# Fitting a nanobody to a DUF433 protein

The target is a DUF433 domain-containing protein from Cyanophyceae.

Target sequence: MTQYSLKLPPKLQQEAEKYATDQGITLDNLIIWAIAEKIGSLKQSLDNNNFPDIVYSRNQEGEMIPKLRGTNIQVKTLVVAVKNWQLTPQQVADEYGISEEKVNNVMAFYEQHRQEIDTAHREADLFEIATDKVLESIYNE

Starting nanobody sequence: QLQLVESGGGLVQAGGSMRLSCAASRNIDNYMMGWHRQAPGKQRELVAKILRGTPSYADSVKGRFTISRDNTKNTVYLQMNSLKVEDTAVYYCAAMSRDGGDEYWGQGTQVTVSS

Structure prediction before any mutation:
């Protein structure tokens, strides 16, 4: 975990602190969650023109992760199946009940987002404590 | 969390046979199951996988190795016949969730094939 100092405009800080208190979470956790949500939104906006089948959604850890539109199938799932488990796109399509075209589109998306997809677990470790506490607050109340 | 525990490894003479087992901590119906291996100084490689009851194998082990699964026991097996010194490696059981994309790995079991 790295540290970063942030100065907030006073009114924004007061509103964020009140909201965090109302939700039973810390201001730090609210900020981390907000950054993750905003990054996911920006990634979705940047990719809509080239990859209409890919959408970002929030996982249980609070991260915005890319998934195949209309499914709960993560991009990483399909990439791992092809790369680590050596399935052909047709075999992946058959296994997951999706078209081969969608598998090929996911692999094309991966080629332009290798670092994001390849390092997702490491980024999850960096957010683990704060994200888990925010998720527990939101989902287990 | 799915936990995987390999067993059955050890020392065997070339030409011999060995059966590896992988016990899963819960139902494996929704998982693609497989065996990977890593020889000293080499990258980990897929050895065998089983998809919806259909097995497939790396070229280097076809005809010699057989993967099977028993979903009632939450266990995956790798039967290794006609073993060669080149098969010496740490063998890892692995599972990939069909729903969420998570990979789960065992800690590995050593297989050593002596000439």
């Amino acid at each position: 975990m790295t540290q970063y100092s942030l100065k907030l405009p006073p009114k924004l800080q007061q509103e964020a602190e009140k909201y965090a208190t109302d939700q039973g979470i810390t201001l730090d956790n609210l900020i981390i969650w907000a950054i993750a949500e905003k990054i996911g939104s920006l990634k979705q906006s940047l990719d809509n023109n080239n990859f209409p089948d890919i959408v970002y959604s929030r996982n249980q850890e609070g991260e915005m992760i890319p998934k195949l539109r209309g499914t709960n199938i993560q991009v990483k799932t399909l990439v791992v199946a092809v790369k680590n488990w050596q399935l052909t796109p047709q075999q992946v399509a058959d296994e997951y009940g999706i078209s081969e075209e969608k598998v090929n589109n996911v692999m094309a998306f991966y080629e332009q987002h290798r670092q994001e997809i390849d390092t997702a677990h490491r980024e999850a470790d960096l957010f683990e404590i704060a994200t888990d506490k925010v998720l527990e607050s939101i989902y287990n109340e | 969390q799915l936990q995987l525990v390999e067993s059955g490894g050890g020392l065997v003479q070339a030409g011999g046979s060995m059966r590896l087992s992988c016990a899963a901590s819960r139902n494996i119906d929704n998982y693609m199951m497989g065996w990977h291996r890593q020889a000293p100084g080499k990258q980990r490689e897929l050895v065998a996988k089983i998809l919806r009851g259909t097995p497939s194998y790396a070229d280097s082990v076809k005809g010699r190795f057989t993967i099977s699964r028993d979903n009632t026991k939450n266990t995956v097996y790798l039967q290794m016949n006609s073993l060669k010194v080149e098969d010496t490696a740490v063998y890892y059981c692995a599972a990939m969730s069909r729903d969420g994309g998570d990979e789960y790995w065992g800690q590995g079991t050593q297989v050593t094939v002596s000439s």

The site includes the target's helical residues K76, T77, V80, A81, N84, W85, Q91, E95 and Y96, along with Q74, Q86 and L87 in loops. Numbering is sequential along each chain and follows no antibody scheme. All structures and changes in binding here are computed, and none is measured.

Every substitution is in the binder. Each variant is compared with the baseline, the best design so far, and its substitutions carry forward only if it becomes the new baseline.

## Around the target's W85 and E95

The binder's G34, in CDR1, just grazes target W85. Would G34→D likely compromise the binder's hold? Yes, and probably severely. The variant cannot be placed reliably on the target. Aspartate plausibly adds bulk and charge where there is little room or water to accommodate them.

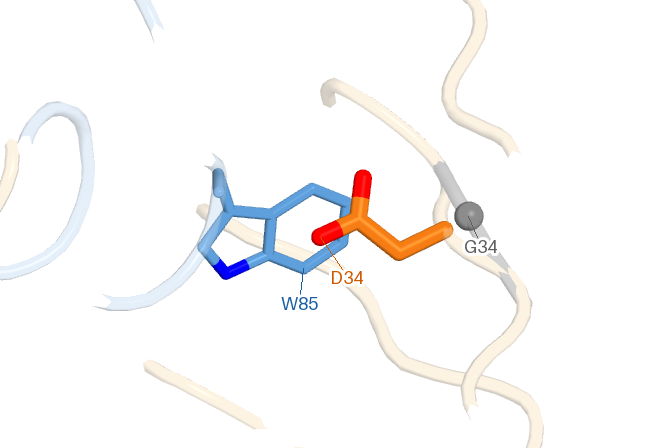
G34→D is overlaid on the baseline pose beside target W85, with the old side chain gray, the new one orange and the target blue. The close-ups each come from a single predicted structure, whose polar contacts are dashed; a bond that most other predictions lack is treated as absent in the text.

G34→Y/L51→F/R52→W replaces that glycine and two CDR2 residues: L51, which rests on target L87, and R52, which forms a salt bridge with target E95 and hydrogen-bonds to its backbone. Any binding penalty? Yes, a large one is predicted. No dependable arrangement emerges. Crowding by the rings and loss of the charge pair are both possible causes.

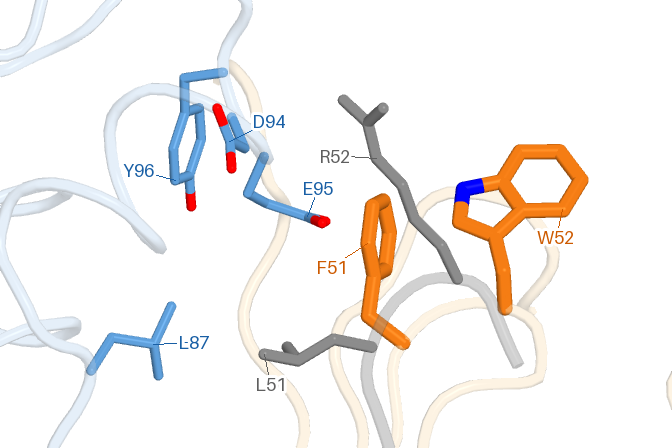
L51→F/R52→W is overlaid on the baseline pose near target L87, E95 and Y96.

R52→I/G101→S changes the same arginine and a CDR3 glycine whose backbone hydrogen-bonds to target T77. How would binding shift? It would likely weaken. The new contacts are uncertain, but isoleucine cannot form a salt bridge, and serine may restrict the loop. Either could contribute.

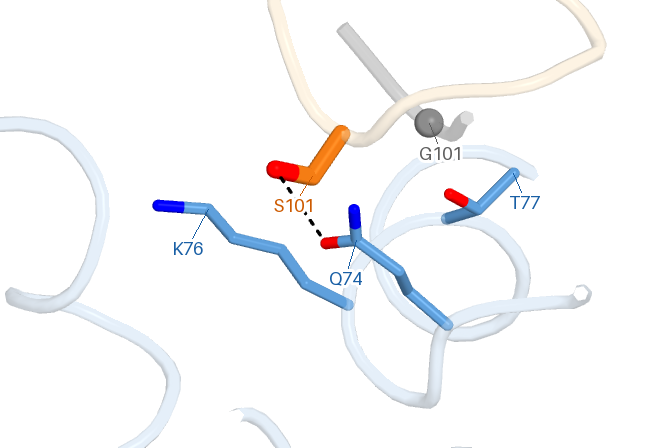
G101→S is shown with target Q74, K76 and T77.

The binder's K49 lies against target W85 and L87 and hydrogen-bonds to the W85 backbone. Its G100 makes backbone hydrogen bonds to target Q74 and T77, while its E103 touches V80 and hydrogen-bonds to W85. Would K49→L/G100→S/E103→Y compromise the hold? Unlikely; it probably stays about the same, and the baseline is kept. L49 and Y103 retain the packing without the hydrogen bonds, and S100 only brushes the target. The binder shifts, gaining a hydrogen bond from its S56 to target Q91 and a backbone one from its R52 to E95, which may offset the losses.

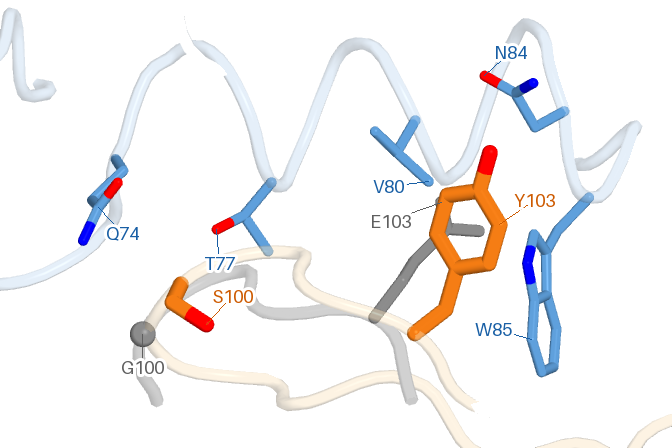
G100→S/E103→Y is shown with target Q74, T77, V80 and W85.

The binder's M33 skims target W85, its A94 sits against that residue, and its R98 forms a salt bridge with target E95. Any penalty from M33→W/A94→F/R98→H? Yes, a heavy one is expected. With no trustworthy model of the complex, crowding near W85 and a weaker attraction to E95 remain guesses.

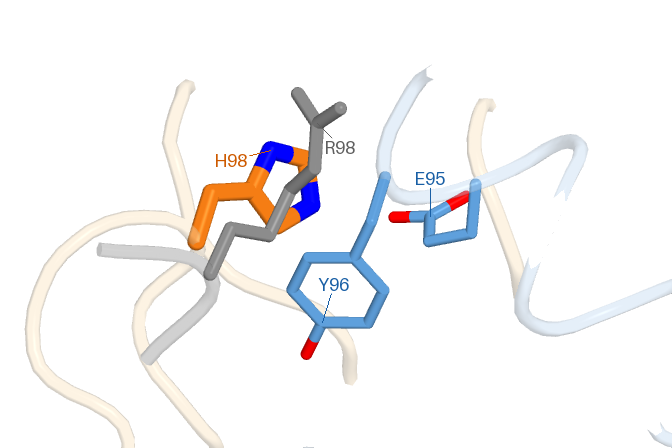
R98→H is overlaid on the baseline pose beside target E95 and Y96.

## The CDR3 tip and the target's T77

How would binding shift with R98→S/G101→W, which replaces that partner of target E95 and the glycine bonded to target T77? It would probably strengthen, and this variant becomes the baseline. S98 makes no lasting contact, but W101 lies against target T77, E95 and Y96. The binder repositions, bringing its H36 onto target W85 and bonding its K49 to the Q86 backbone, while its M96 leaves V80. The broad ring may more than repay the lost salt bridge.

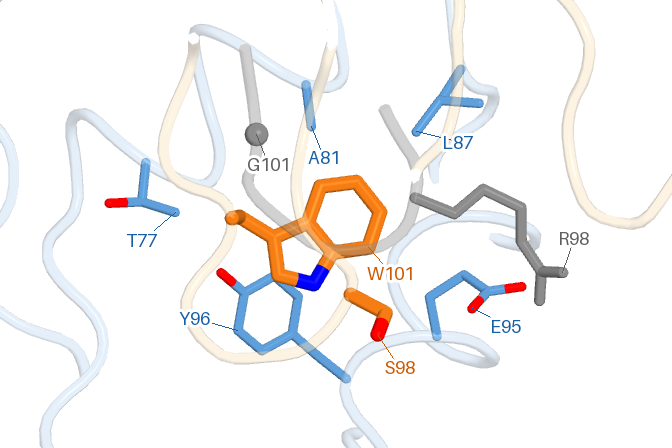
R98→S/G101→W is shown with target T77, E95 and Y96.

Would W101→I, replacing the ring on target T77, E95 and Y96, loosen the hold? Yes, it likely would. Isoleucine scarcely reaches T77. As the binder moves, its G100 regains a backbone bond to T77, but its R52 and E103 lose their packing on E95 and V80. A short branched side chain apparently cannot cover the surface that tryptophan spans.

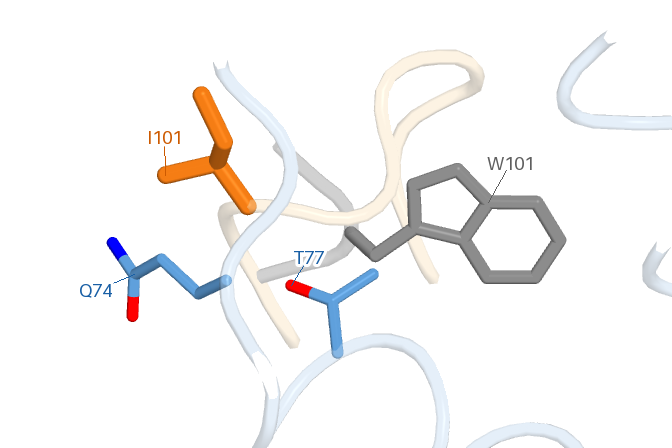
W101→I is shown near target Q74 and T77, with the baseline overlaid on the new pose.

## The flanks of the target's W85

The binder's E103 touches target V80 and hydrogen-bonds to W85, while neighboring Y104 has no persistent contact. Any penalty from E103→R/Y104→K? Yes, a steep one is predicted. No reliable binding geometry is found. Arginine cannot accept a hydrogen bond from the tryptophan ring as glutamate can, though losing the tyrosine may also unsettle CDR3.

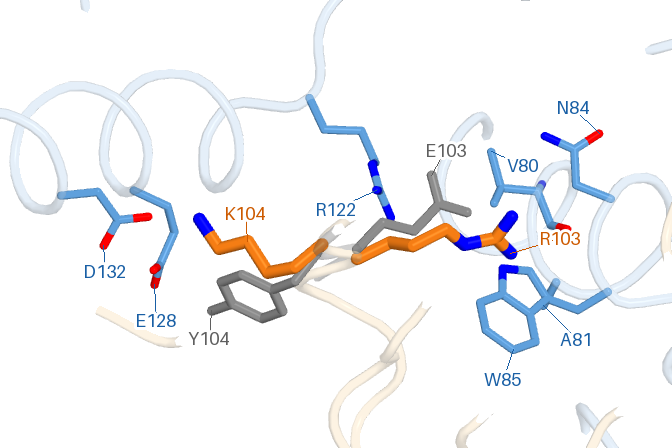
E103→R/Y104→K is overlaid on the baseline pose near target V80, N84, W85 and R122.

In this baseline, the binder's M32 rests on target W85 and L87, and its L51 on E95. How would binding respond to M32→I/L51→V? It would likely weaken. I32 touches W85 and E95 but leaves L87, while V51 stays on E95. The binder shifts, drawing its W101 off E95 and its E103 off V80. The shorter, branched side chains may seat it less well.

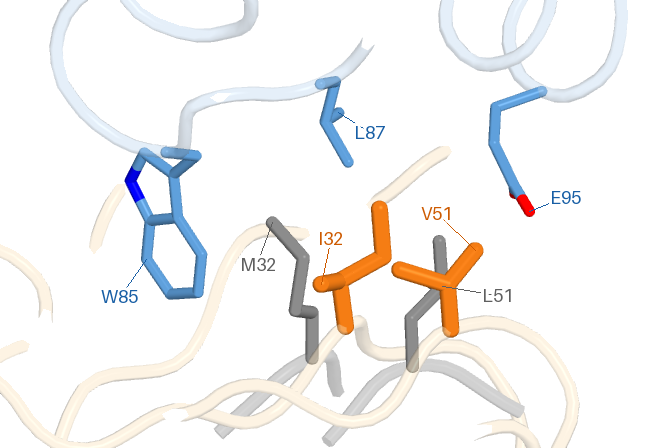
M32→I/L51→V is shown with target W85, L87 and E95.

Would G34→I, at the glycine that lightly touches target W85, compromise the hold? Yes, probably by a wide margin. The binder's placement becomes uncertain. Since hydrophobic isoleucine and charged aspartate each fare badly alone, lack of space is the likelier explanation.

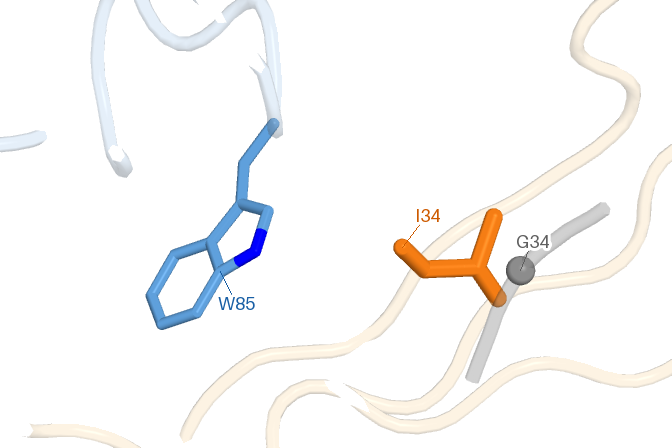
G34→I is shown beside target W85.

R52→Y/D102→Q/E103→D alters the salt bridge partner of target E95, an aspartate without a stable contact, and the glutamate on target V80 and W85. Any binding penalty? Yes, the predicted cost is large. The complex is too uncertain to assign contacts. Tyrosine lacks the positive charge, and the shorter aspartate may not reach W85, but these effects cannot be separated.

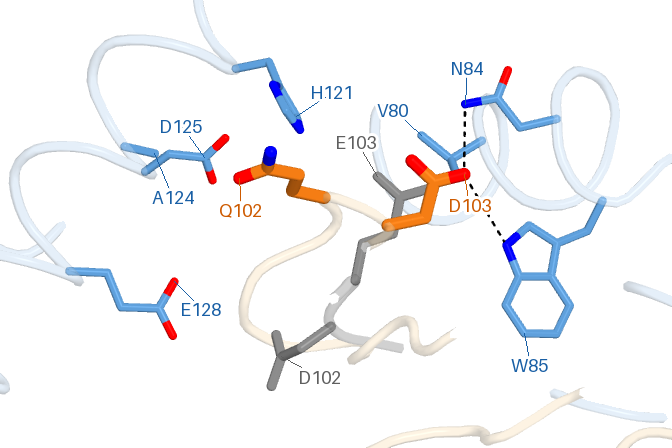
D102→Q/E103→D is shown with target V80, N84, W85 and H121.

The binder's G100 now has no regular contact, nor does its Y104, while its E103 still meets target V80 and W85. How would binding shift with G100→D/E103→L/Y104→H? It would likely weaken sharply. No convincing pose results. Leucine cannot keep the W85 hydrogen bond, but the earlier variant with Y103 tolerates that loss, so altered loop shape may matter too.

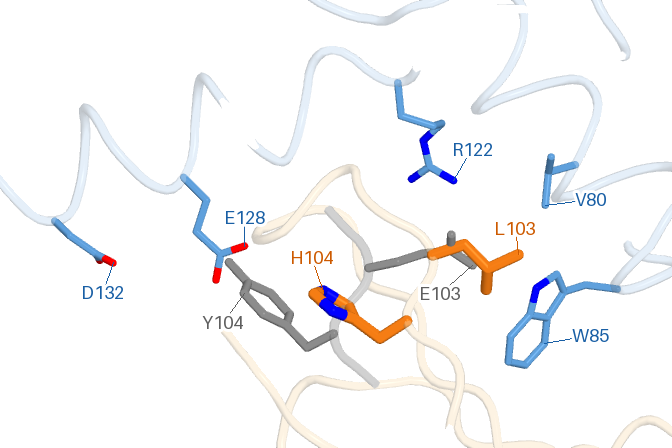
E103→L/Y104→H is shown with target V80, W85 and R122.

## From the target's Y96 across to N84

The binder's S98 has no settled partner on the target. Would S98→L compromise the hold? Unlikely; the hold would probably tighten, and this variant becomes the baseline. L98 nestles against target E95. The binder's S97 gains a backbone hydrogen bond to Y96, its L51 reaches Q91, and its W101 trades E95 for I73, although K49 loses packing on W85 and L87. Leucine plausibly helps by covering the nonpolar stem of E95 and settling the loop.

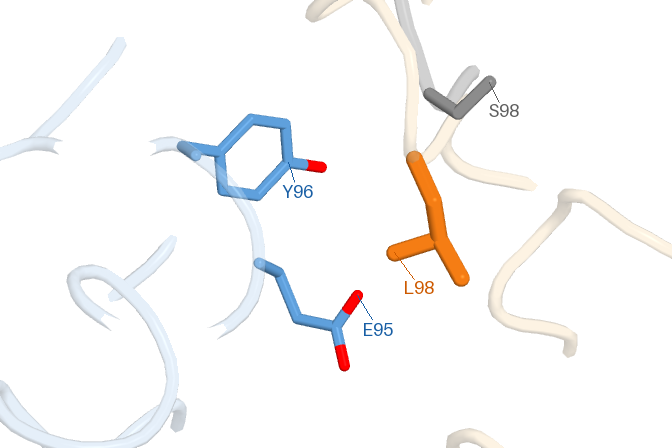
S98→L is shown with target E95 and Y96.

Any penalty from M32→L, at the methionine lying on target W85 and L87? Yes, a penalty is predicted. Leucine keeps both partners, and the binder's K49 regains L87. Farther away, its G100 loses a backbone bond to target Y96, and its W101 leaves target L78 and I98. The local contacts do not explain the result, though flexible methionine may simply fit better.

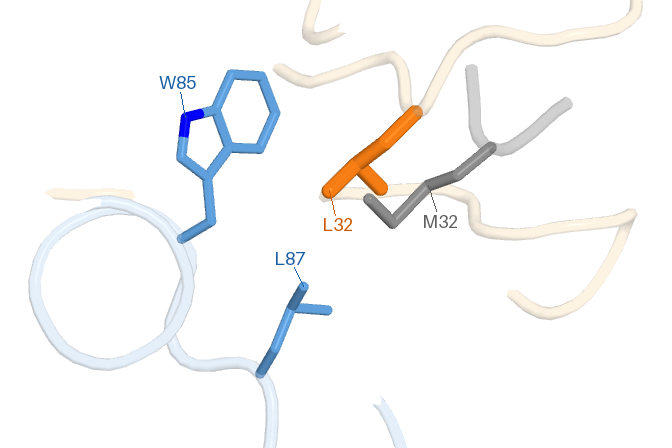
M32→L is shown with target W85 and L87.

The binder's S97 and G100 make backbone hydrogen bonds to target Y96, and its W101 sits among target I73, T77, L78, A81, Y96 and I98. How would binding shift with S97→D/G100→T/W101→G? It would probably strengthen, making this the new baseline. D97 has no consistent contact, while T100 and G101 both form backbone hydrogen bonds to T77. The binder's K49 returns to W85 and L87, its L51 moves from Q91 to L87, and its R52 and L98 lose packing on E95. Glycine may let the backbone approach T77 closely, an alternative to the fit a large ring offers, but no single substitution can take the credit.

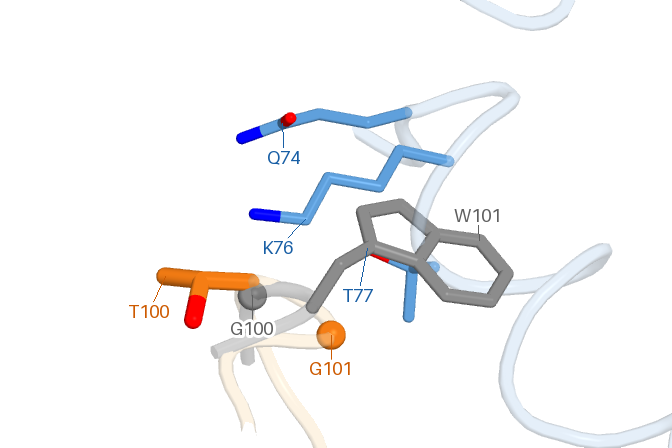
G100→T/W101→G is shown near target Q74, K76 and T77, with the preceding baseline overlaid on the new pose.

The binder's M96 nests among target T77, V80, A81 and W85. Would M96→W compromise the hold? Yes, probably greatly. Tryptophan touches the same residues, and the binder's L98 regains E95, but its T100 loses the T77 bond and its L51 leaves L87. The rigid ring may be too bulky, propping the surfaces apart.

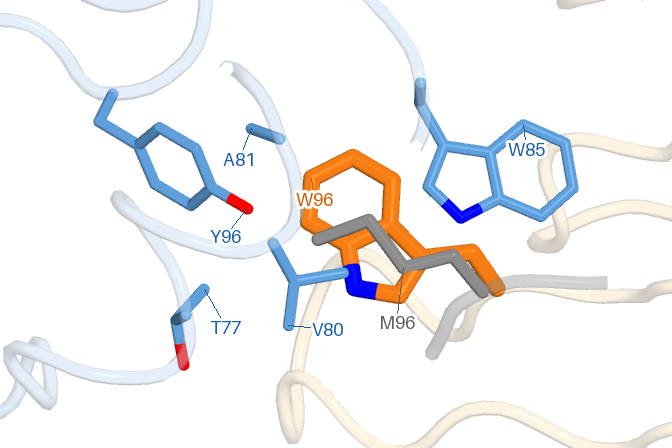
M96→W is shown with target T77, V80, A81 and W85.

The binder's M32 and K49 both lie on target W85 and L87, K49 also bonds to the W85 backbone, and its G101 bonds to T77. Any penalty from M32→V/K49→Q/G101→Q? Yes, a large one is expected. The variant cannot be positioned with confidence. Reduced packing around W85 and a hindered approach to T77 could each play a part.

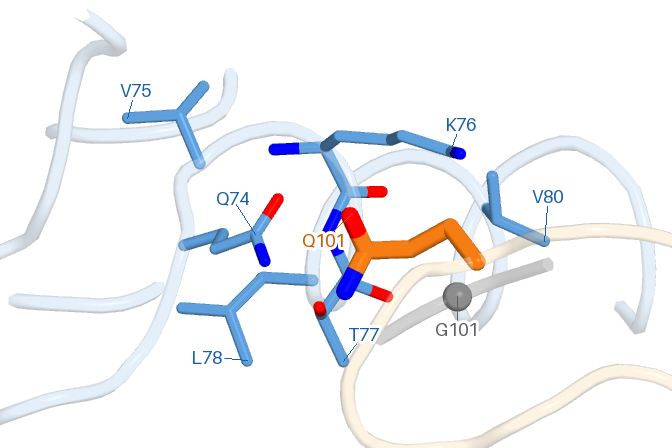
G101→Q is overlaid on the baseline pose near target Q74, K76, T77 and V80.

The binder's R52 forms a salt bridge with target E95, while its E103 touches V80 and N84 and hydrogen-bonds to N84 and W85. How would binding shift with R52→K/E103→Y? It would likely weaken a great deal. K52 keeps the salt bridge and leans on E95. Y103 contacts target N84, W85 and I138 but makes no hydrogen bonds. Their loss is a plausible cause, although E103→Y is tolerated in an earlier combination and the lysine may share responsibility.

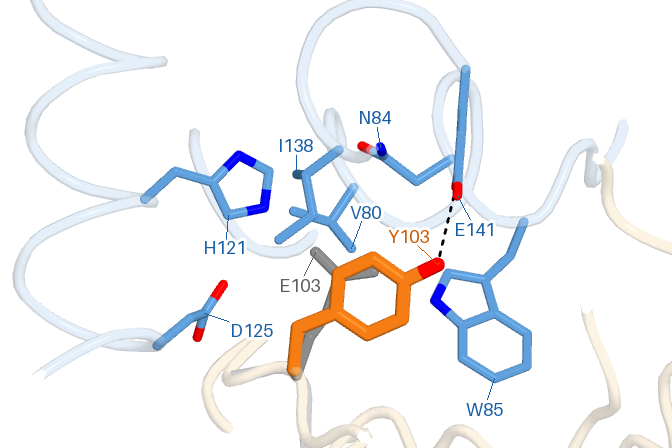
E103→Y is shown near target V80, N84, W85 and I138, with the baseline overlaid on the new pose.

## The whole interface

The best design overall is the baseline reached with S97→D/G100→T/W101→G, which differs from the start by S97→D/R98→L/G100→T. It is predicted to bind far better than the start, and its interface is modelled with confidence.

Final sequence: QLQLVESGGGLVQAGGSMRLSCAASRNIDNYMMGWHRQAPGKQRELVAKILRGTPSYADSVKGRFTISRDNTKNTVYLQMNSLKVEDTAVYYCAAMDLDTGDEYWGQGTQVTVSS

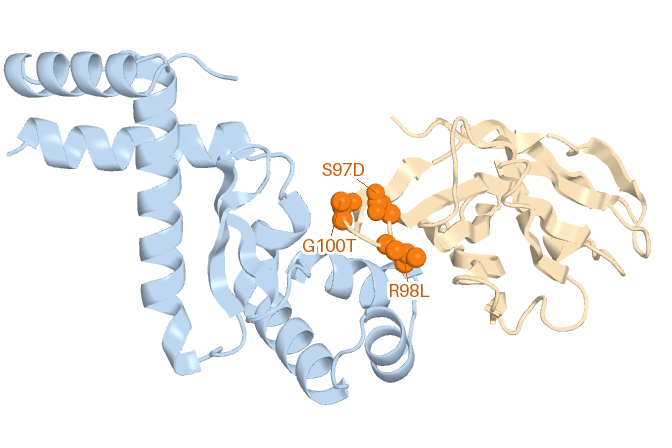
The final complex is shown with the target pale blue, the binder pale orange and the side chains that differ from the start as orange spheres.

The predictions favor a binder that surrounds target W85 without crowding it. The binder's M32, L46, K49, A94 and M96 supply that packing, with L51 on neighboring target L87. Flexible methionine is preferred to leucine at 32 and to tryptophan at 96, and position 34 does best as glycine.

Around this center, the models favor polar partners: binder R52 for target E95, D102 for K76, and E103 for N84 and W85. None of these is varied alone, so their individual worth is less certain. In CDR3, the preferred combination is aspartate at 97, leucine at 98, threonine at 100 and glycine at 101, with backbone hydrogen bonds to target Y96 and T77. Tryptophan at 101 offers another workable fit, which isoleucine does not match.

The predictions argue against added bulk at 34 or 96, branched side chains at 32, and most combinations that give up R52 or E103.